# Nanobody substitutions against an Actinomycetes short-chain dehydrogenase/reductase

The target is the short-chain dehydrogenase/reductase SDR from Actinomycetes: MLFSPRPSLSWIKPVLDTEASDLADALALNVIAAAAAVRAVLPEMRRHRRGSLLFTTGGAAVEPHRDRAASAIAYAAESAYVRMLHDALADQGVHAAQVTVVGPLGPGARHEPDAVAQQLWRLHTERDQSLVVLR

The starting nanobody, numbered sequentially along its chain: QVQLVESGGGLVQSGDSLRLSCTASGRIIDTSDLGWYRQAPGKRRELVADIDIAGETAYADSVKGRFTISRDNTKDTVYLQMNSLKPEDTAVYYCNAFVDDSNDHYWGKGTQVTVSS

The two are predicted to dock like this:
Amino acid sequence: MLFSPRPSLSWIKPVLDTEASDLADALALNVIAAAAAVRAVLPEMRRHRRGSLLFTTGGAAVEPHRDRAASAIAYAAESAYVRMLHDALADQGVHAAQVTVVGPLGPGARHEPDAVAQQLWRLHTERDQSLVVLR
Amino acid sequence: QVQLVESGGGLVQSGDSLRLSCTASGRIIDTSDLGWYRQAPGKRRELVADIDIAGETAYADSVKGRFTISRDNTKDTVYLQMNSLKPEDTAVYYCNAFVDDSNDHYWGKGTQVTVSS
């Protein structure tokens, strides 16, 4: 499973202007939807003792910005959830891991899409890390 | 509506310096990864420099030590200081903002830099 949702631009505003509804929407996108997806796929993976749960997070997960509070809070919560999944599933043959991308992503940018895809594939195949931060 | 406006381009001689500026509407400059790209005639657009939201920078090998990217969030401006200019630096220079929340790139219209020998 690969989980990489797209946040809203409406969440780019100061933390002091961030409303409870912004936080609820961001958490629904990044945490609640992630948990629902995991709940849907995990029983079969545990039964076979085989699977990968792969997640992407933006740079705000590791370097929060005060004018991106909703996504930064949601990414931090998502990252904590993935770490707990990693630890809980380690002896059950299921690998939970995340790639955090810091900096521009796209063709010709600092982070090429193919390079990010290679990191996700390596996590799936080698199963040796729970977190990779691309800077 | 996100609008990026470059300025500071022009015709200079080899060895000269120029400073490019890019201004943006809204809070894009202080909430985004920012960069400068360039496109010479008959070439693909290439990354020149970027500065991410953490302040970490990256540069193309061809400009390291000569160019410096910086941002001034109080002026909603990103700069490219270009020193020791060479004829091969001749290109249209584009300002870019990357919003990782939406994975969107926003582009300016570009400013021409021409370096004569």
């Amino acid at each position: 499973m690969l989980f990489s949702p797209r946040p809203s631009l409406s969440w780019i505003k100061p933390v002091l202007d961030t409303e409870a509804s912004d936080l609820a929407d961001a958490l629904a996108l990044n945490v609640i939807a992630a948990a629902a997806a995991v709940r849907a796929v995990l029983p079969e993976m545990r039964r076979h003792r085989r699977g990968s749960l792969l997640f992407t997070t933006g740079g705000a997960a590791v370097e929060p910005h005060r004018d991106r509070a909703a996504s930064a809070i949601a990414y931090a919560a998502e990252s904590a959830y993935v770490r707990m999944l990693h630890d809980a599933l380690a002896d059950q043959g299921v690998h939970a891991a995340q790639v955090t991308v810091v900096g521009p992503l796209g063709p010709g940018a600092r982070h090429e899409p193919d390079a990010v895809a290679q990191q996700l594939w390596r996590l799936h195949t080698e199963r040796d890390q729970s977190l990779v931060v691309l800077r | 509506q996100v609008q990026l406006v470059e300025s500071g381009g022009g015709l200079v001689q080899s060895g000269d310096s120029l400073r490019l500026s890019c201004t943006a509407s809204g809070r894009i400059i202080d909430t985004s990864d920012l960069g400068w790209y360039r496109q010479a005639p008959g070439k693909r657009r290439e990354l020149v420099a970027d500065i991410d939201i953490a302040g970490e920078t990256a540069y193309a090998d061809s400009v390291k030590g000569r160019f410096t990217i910086s941002r001034d969030n109080t002026k909603d401006t990103v700069y490219l200081q270009m020193n020791s200019l060479k004829p091969e630096d001749t290109a249209v220079y584009y300002c870019n903002a990357f919003v990782d929340d939406s994975n969107d790139h926003y582009w300016g219209k570009g400013t021409q830099v021409t370096v004569s020998s």

All structures and binding outcomes here are computed predictions, untested by experiment.

## D52->W/S102->Q

Binder D52 forms a salt bridge with target R110 but sits near target E63, a like charge. Binder S102 contacts target R6 and L9. Is D52->W/S102->Q predicted to bind better or worse than the starting baseline?

Far worse. No reliable pose emerges, so the loss cannot be traced to either substitution.

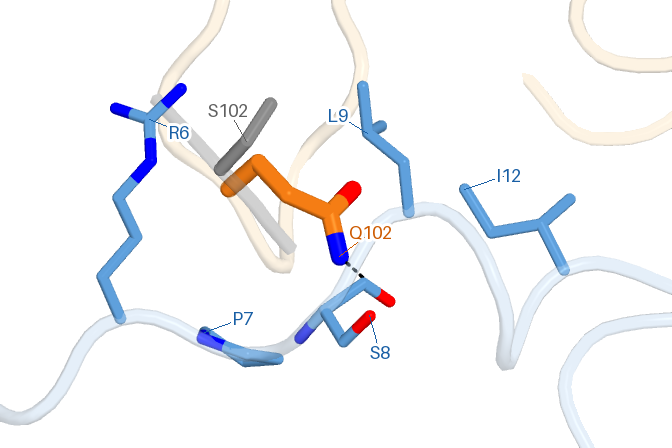
S102->Q is shown with the old side chain gray, the new one orange, and target residues including R6, P7 and L9 blue. Only one of the repeated predictions is pictured each time, with dashes for its possible hydrogen bonds; some don't hold up in repeat predictions, and the text doesn't count them.

## F98->W

In the binder's CDR3, F98 rests against target G103, P104 and L105. What is the predicted effect of tryptophan here?

Negative. The model cannot place this variant with confidence, leaving no contacts to explain why.

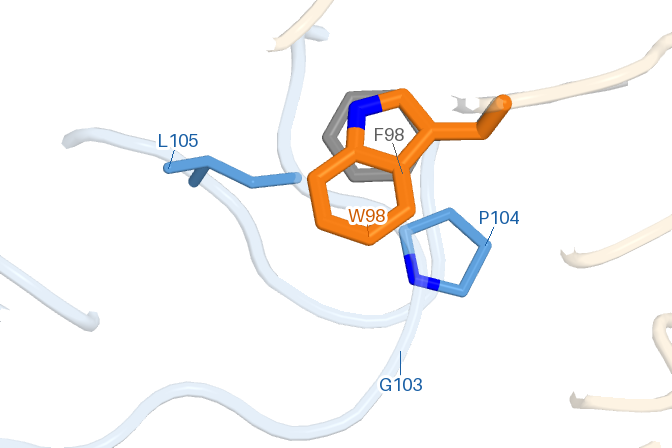
F98->W appears beside target G103, P104 and L105.

## D50->E/D52->Y/D100->E

Binder D50 and D52 pair with target R110, while binder D100 bonds to target R68 and the G59 backbone. Does replacing all three lose predicted affinity?

Yes, a great deal. Disturbed charge pairing may contribute, but there is no dependable pose to check.

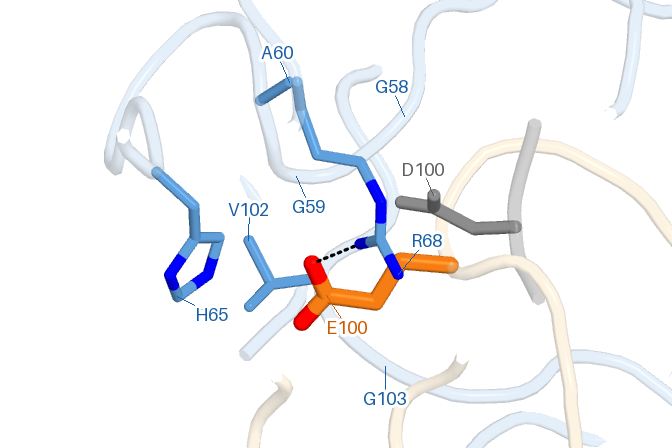
D100->E is drawn with target G58, G59, A60 and R68.

## Y106->R

Binder Y106, in CDR3, only grazes target L9. Should arginine bind better or worse?

Neither; predicted binding is about the same, and the baseline stays. The arginine finds no lasting partner, and the salt bridge from binder D104 to target R6 disappears at little apparent cost.

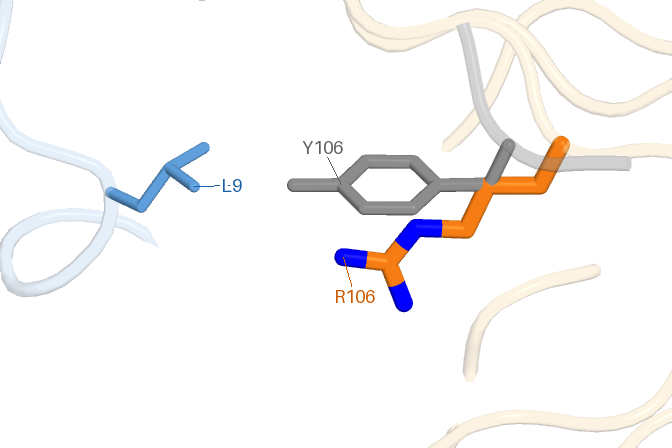
Y106->R is shown near target L9.

## D104->A

Binder D104 forms a salt bridge with target R6. What effect does alanine have on modelled binding?

A neutral one, and it is not kept. The alanine makes no stable contact, while binder D30 and I53 gain contacts with target H65 and G59, respectively. The bridge seems dispensable, or these gains offset it.

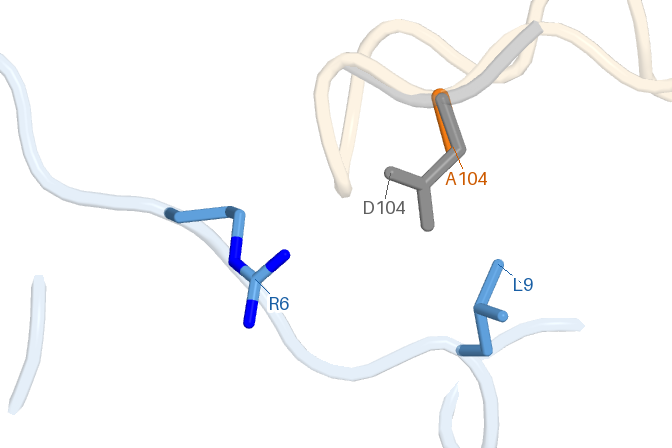
D104->A appears with target R6 and L9.

## F98->W/S102->T

Binder F98 lies against target G103, P104 and L105, and binder S102 meets target R6 and L9. Does this pair of substitutions lose affinity?

No, predicted affinity rises greatly, and the variant becomes the baseline. W98 covers target G103 and P104, while T102 adds target P7, plausibly through its extra methyl group. In the binder framework, R44 gains a salt bridge to target E112, and L47 a backbone hydrogen bond to target G108. Since F98->W alone is unfavorable, the gain probably comes from threonine or from the combination.

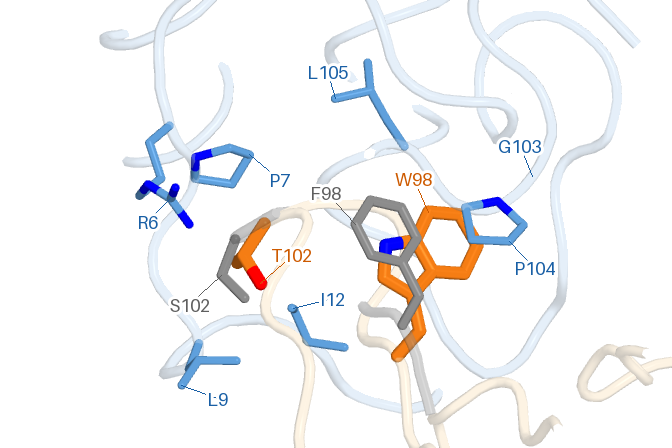
F98->W/S102->T is shown among target R6, P7, L9, G103 and P104.

## D100->E

Binder D100 hydrogen-bonds to the backbone of target G59. Is the longer glutamate expected to bind better or worse?

Worse; predicted binding drops sharply. E100 keeps that bond and gains a salt bridge to target R68, but the framework loses contacts with target A109, R110 and E112. The added length may disturb how the rest of the binder sits.

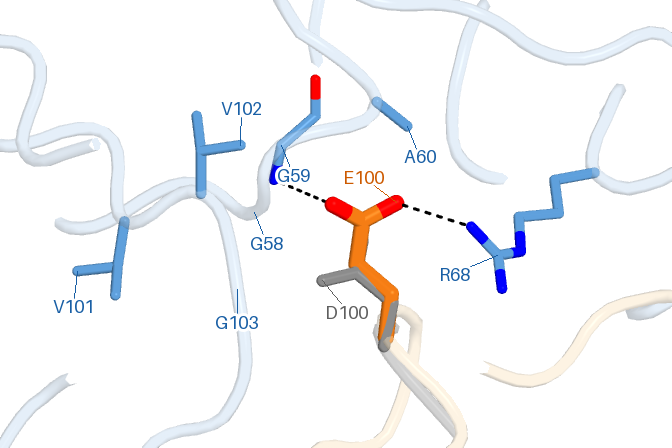
D100->E appears beside target G58, G59, A60 and R68.

## A54->Y/A58->V/D101->E

In CDR2, binder A54 brushes target H65, and binder A58 brushes target R110. Binder D101 contacts target P7, I12 and S71. What is the predicted effect of enlarging all three?

Positive, and this becomes the baseline. Y54 packs against target H65, and V58 against target R110. E101 keeps the hydrogen bond to target S71, reaches target Y75 and forms a salt bridge with target R68. The larger side chains probably fill spare room, though none can be credited alone.

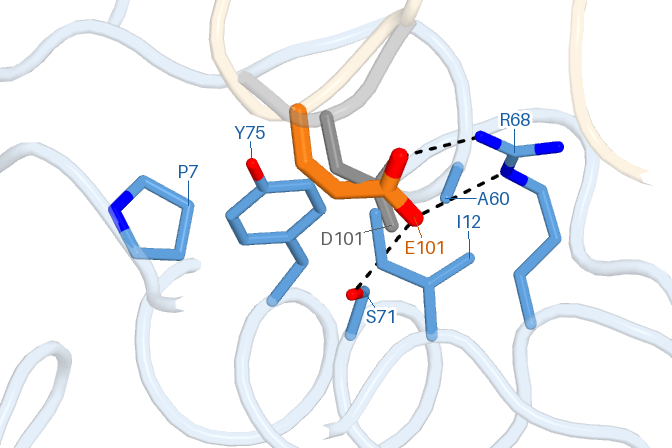
D101->E is drawn with target I12, R68, S71 and Y75.

## D50->H/T102->V

Binder D50 pairs with target R110, and binder T102 nestles against target R6, P7 and L9. Does this variant lose predicted affinity?

Yes, heavily, and no trustworthy pose results. It removes both a negative charge and a hydroxyl, and either could matter.

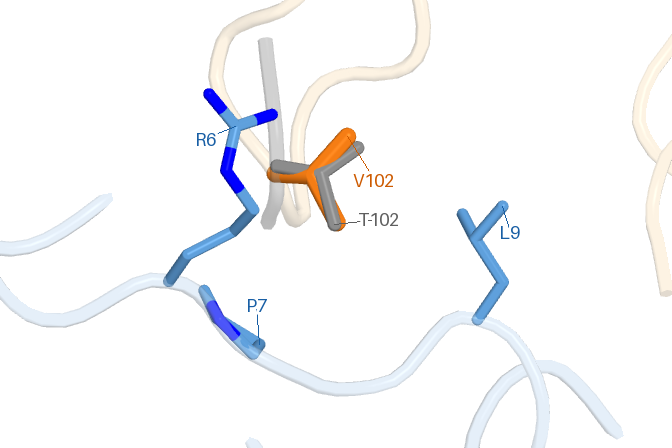
T102->V appears with target R6, P7 and L9.

## D50->Q/Y54->W

Binder D50 has its salt bridge to target R110, and binder Y54 leans on target H65. Does the variant bind better or worse?

Far worse, the model predicts. Q50 offers target R110 a hydrogen bond without an opposing charge, W54 spreads over target P64 and H65, and binder V58 leaves R110. A looser hold on that arginine may contribute, but the substitutions are not tested separately.

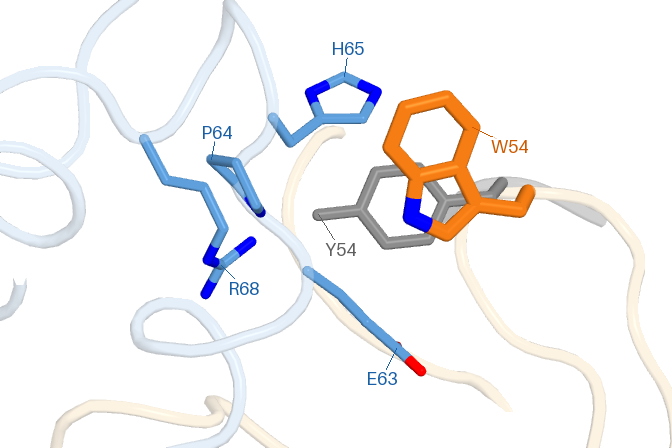
Y54->W is shown beside target E63, P64 and H65.

## T102->N

Binder T102 sits against target R6, P7 and L9. What is the computed effect of asparagine?

Negative. N102 retains only target L9, and neighboring binder E101 loses its hydrogen bond to target S71. The more polar amide probably fits this patch less well than compact, branched threonine.

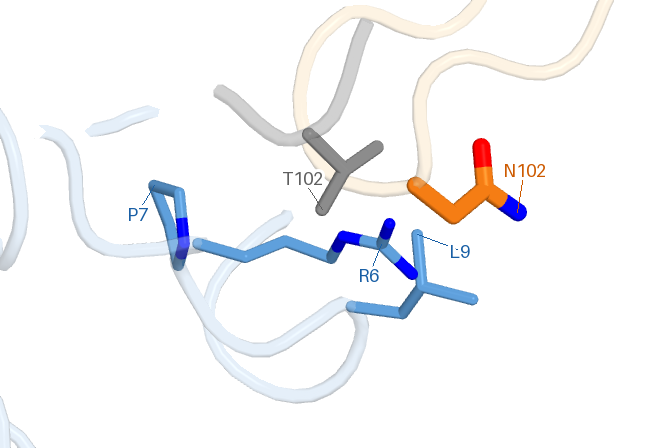
T102->N is drawn with target R6, P7 and L9.

## Y106->S

Binder Y106 has just a glancing contact with target L9. Does shrinking it to serine lose affinity?

Yes, predicted affinity falls steeply. Serine has no persistent contact, and binder D100 and E101 lose hydrogen bonds to target A60 and S71, although others form. Since arginine is tolerated on the starting design, a large side chain here may support the shape of CDR3.

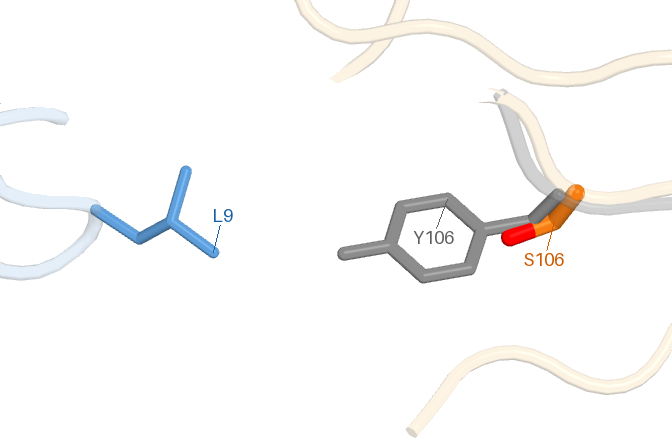
Y106->S appears near target L9.

## T31->I

In CDR1, binder T31 touches target I12 and makes a backbone hydrogen bond to target R68. Is isoleucine better or worse?

Better; predicted binding improves, and this becomes the baseline. I31 itself hardly meets target R68, but binder I29 now engages target D67 and R68, and binder R27 bonds to the backbone of target L9. The benefit likely comes from CDR1 resettling, and it arrives even though binder D50 loses its salt bridge to target R110.

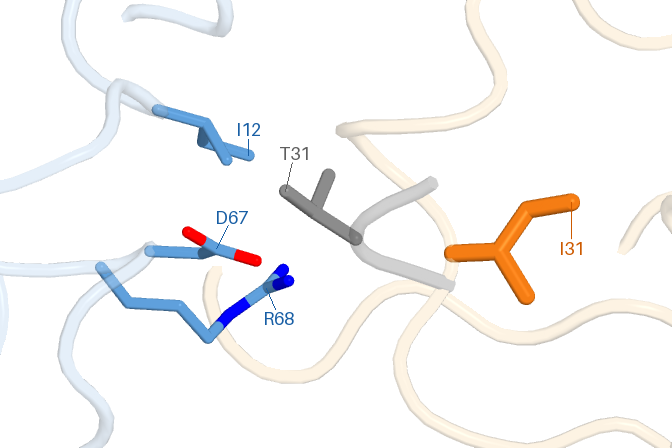
T31->I is shown with target I12, D67 and R68.

## Y54->A/E101->Y/T102->P

Binder Y54 contacts target P64 and H65, binder E101 bonds to target R68 and S71, and binder T102 lies along target R6, P7 and L9. What is the predicted effect of replacing them together?

Strongly negative. The binder shifts, with A54 out of steady contact, Y101 merely skimming target P7 and Y75, and P102 losing target L9. Removing glutamate's polar contacts is one of several plausible causes.

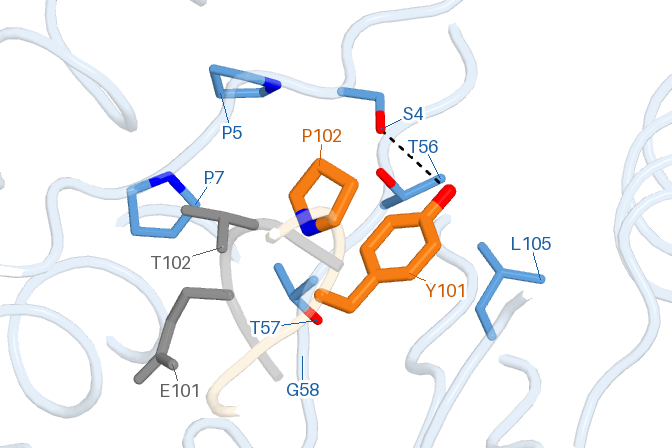
E101->Y/T102->P is drawn near target P5, P7 and G58, with the baseline superimposed on the variant.

## D33->S/T102->Y

Binder D33 rests on target P104, and binder T102 on target R6, P7 and L9. Does this variant lose affinity?

Yes, predicted affinity declines. S33 scarcely reaches target P104, and binder D50 also leaves it. Y102 trades packing on target P7 for a hydrogen bond to its backbone. Thinner packing around these prolines may be responsible.

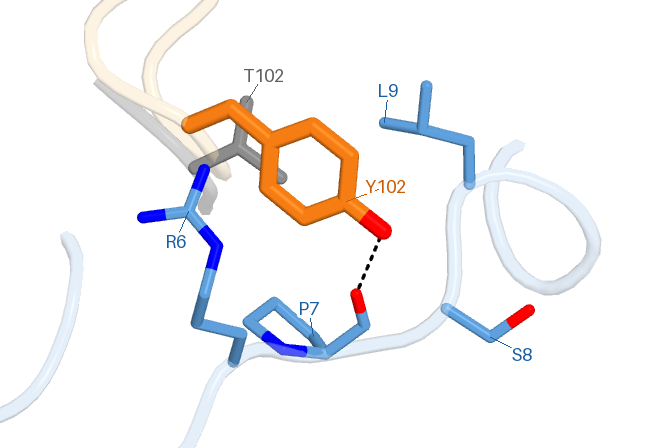
T102->Y appears beside target R6, P7, S8 and L9.

## D100->F/E101->L

Binder D100 bonds to the backbone of target G59 and A60, and binder E101 to target R68 and S71. Do hydrophobic replacements bind better or worse?

Much worse in the prediction, which yields no convincing pose. Neither new side chain can form hydrogen bonds or salt bridges, a likely handicap here.

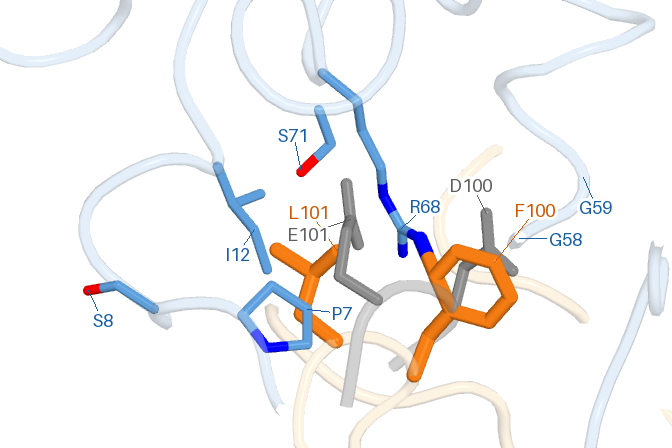
D100->F/E101->L is shown among target I12, G59, R68 and S71.

## D100->M/D104->P

Binder D100 holds the target backbone at G59 and A60, while binder D104 pairs with target R6. What is this variant's effect on modelled binding?

Strongly negative. The binder moves, M100 only brushes target I12 and R68, and the new proline finds no steady partner. The neutral D104->A result points toward the loss of D100, though proline could also distort CDR3.

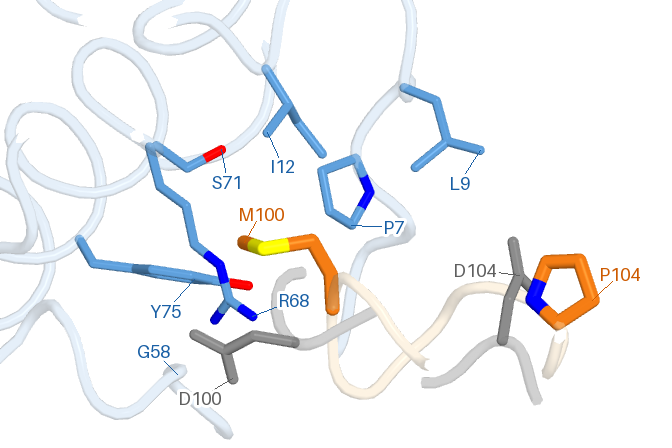
D100->M/D104->P is drawn with target L9, I12, G58 and R68.

## T31->I/A54->Y/A58->V/F98->W/D101->E/S102->T

These retained substitutions give the best design overall, which has a confidently modelled interface and is predicted to bind far better than the start.

Its sequence is: QVQLVESGGGLVQSGDSLRLSCTASGRIIDISDLGWYRQAPGKRRELVADIDIYGETVYADSVKGRFTISRDNTKDTVYLQMNSLKPEDTAVYYCNAWVDETNDHYWGKGTQVTVSS

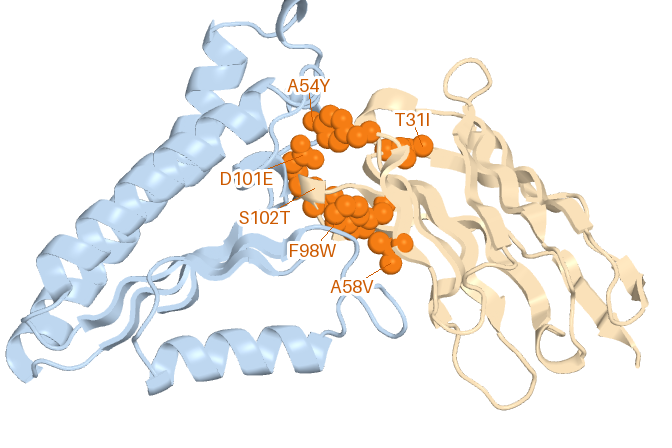
The whole final complex shows the target in pale blue and the binder in pale orange, with side chains that differ from the start as orange spheres.

## What does this target want from a binder?

The predictions favor a CDR3 with acids of particular lengths: aspartate at binder position 100 for the backbone of target G59 and A60, and glutamate at 101 to reach target R68 and S71. They favor threonine at 102 against target R6, P7 and L9. Tryptophan at 98 covers target G103 and P104, but is favored only alongside that threonine.

Around this core, the preferred binder has Y54 on target H65, V58 on target R110, and D33 and D50 by target P104. Binder I31 seems to help through its neighbors, and framework residues R44 and L47 extend the interface to target E112 and G108.

The predictions argue against lengthening binder D100, putting asparagine at 102 or shrinking Y106 to serine. Variants that replace D50 or put hydrophobic side chains at 100 or 101 also fare poorly, although each carries several substitutions. Overall fit appears to matter more than any added salt bridge: predicted binding can fall as one forms and rise as one breaks.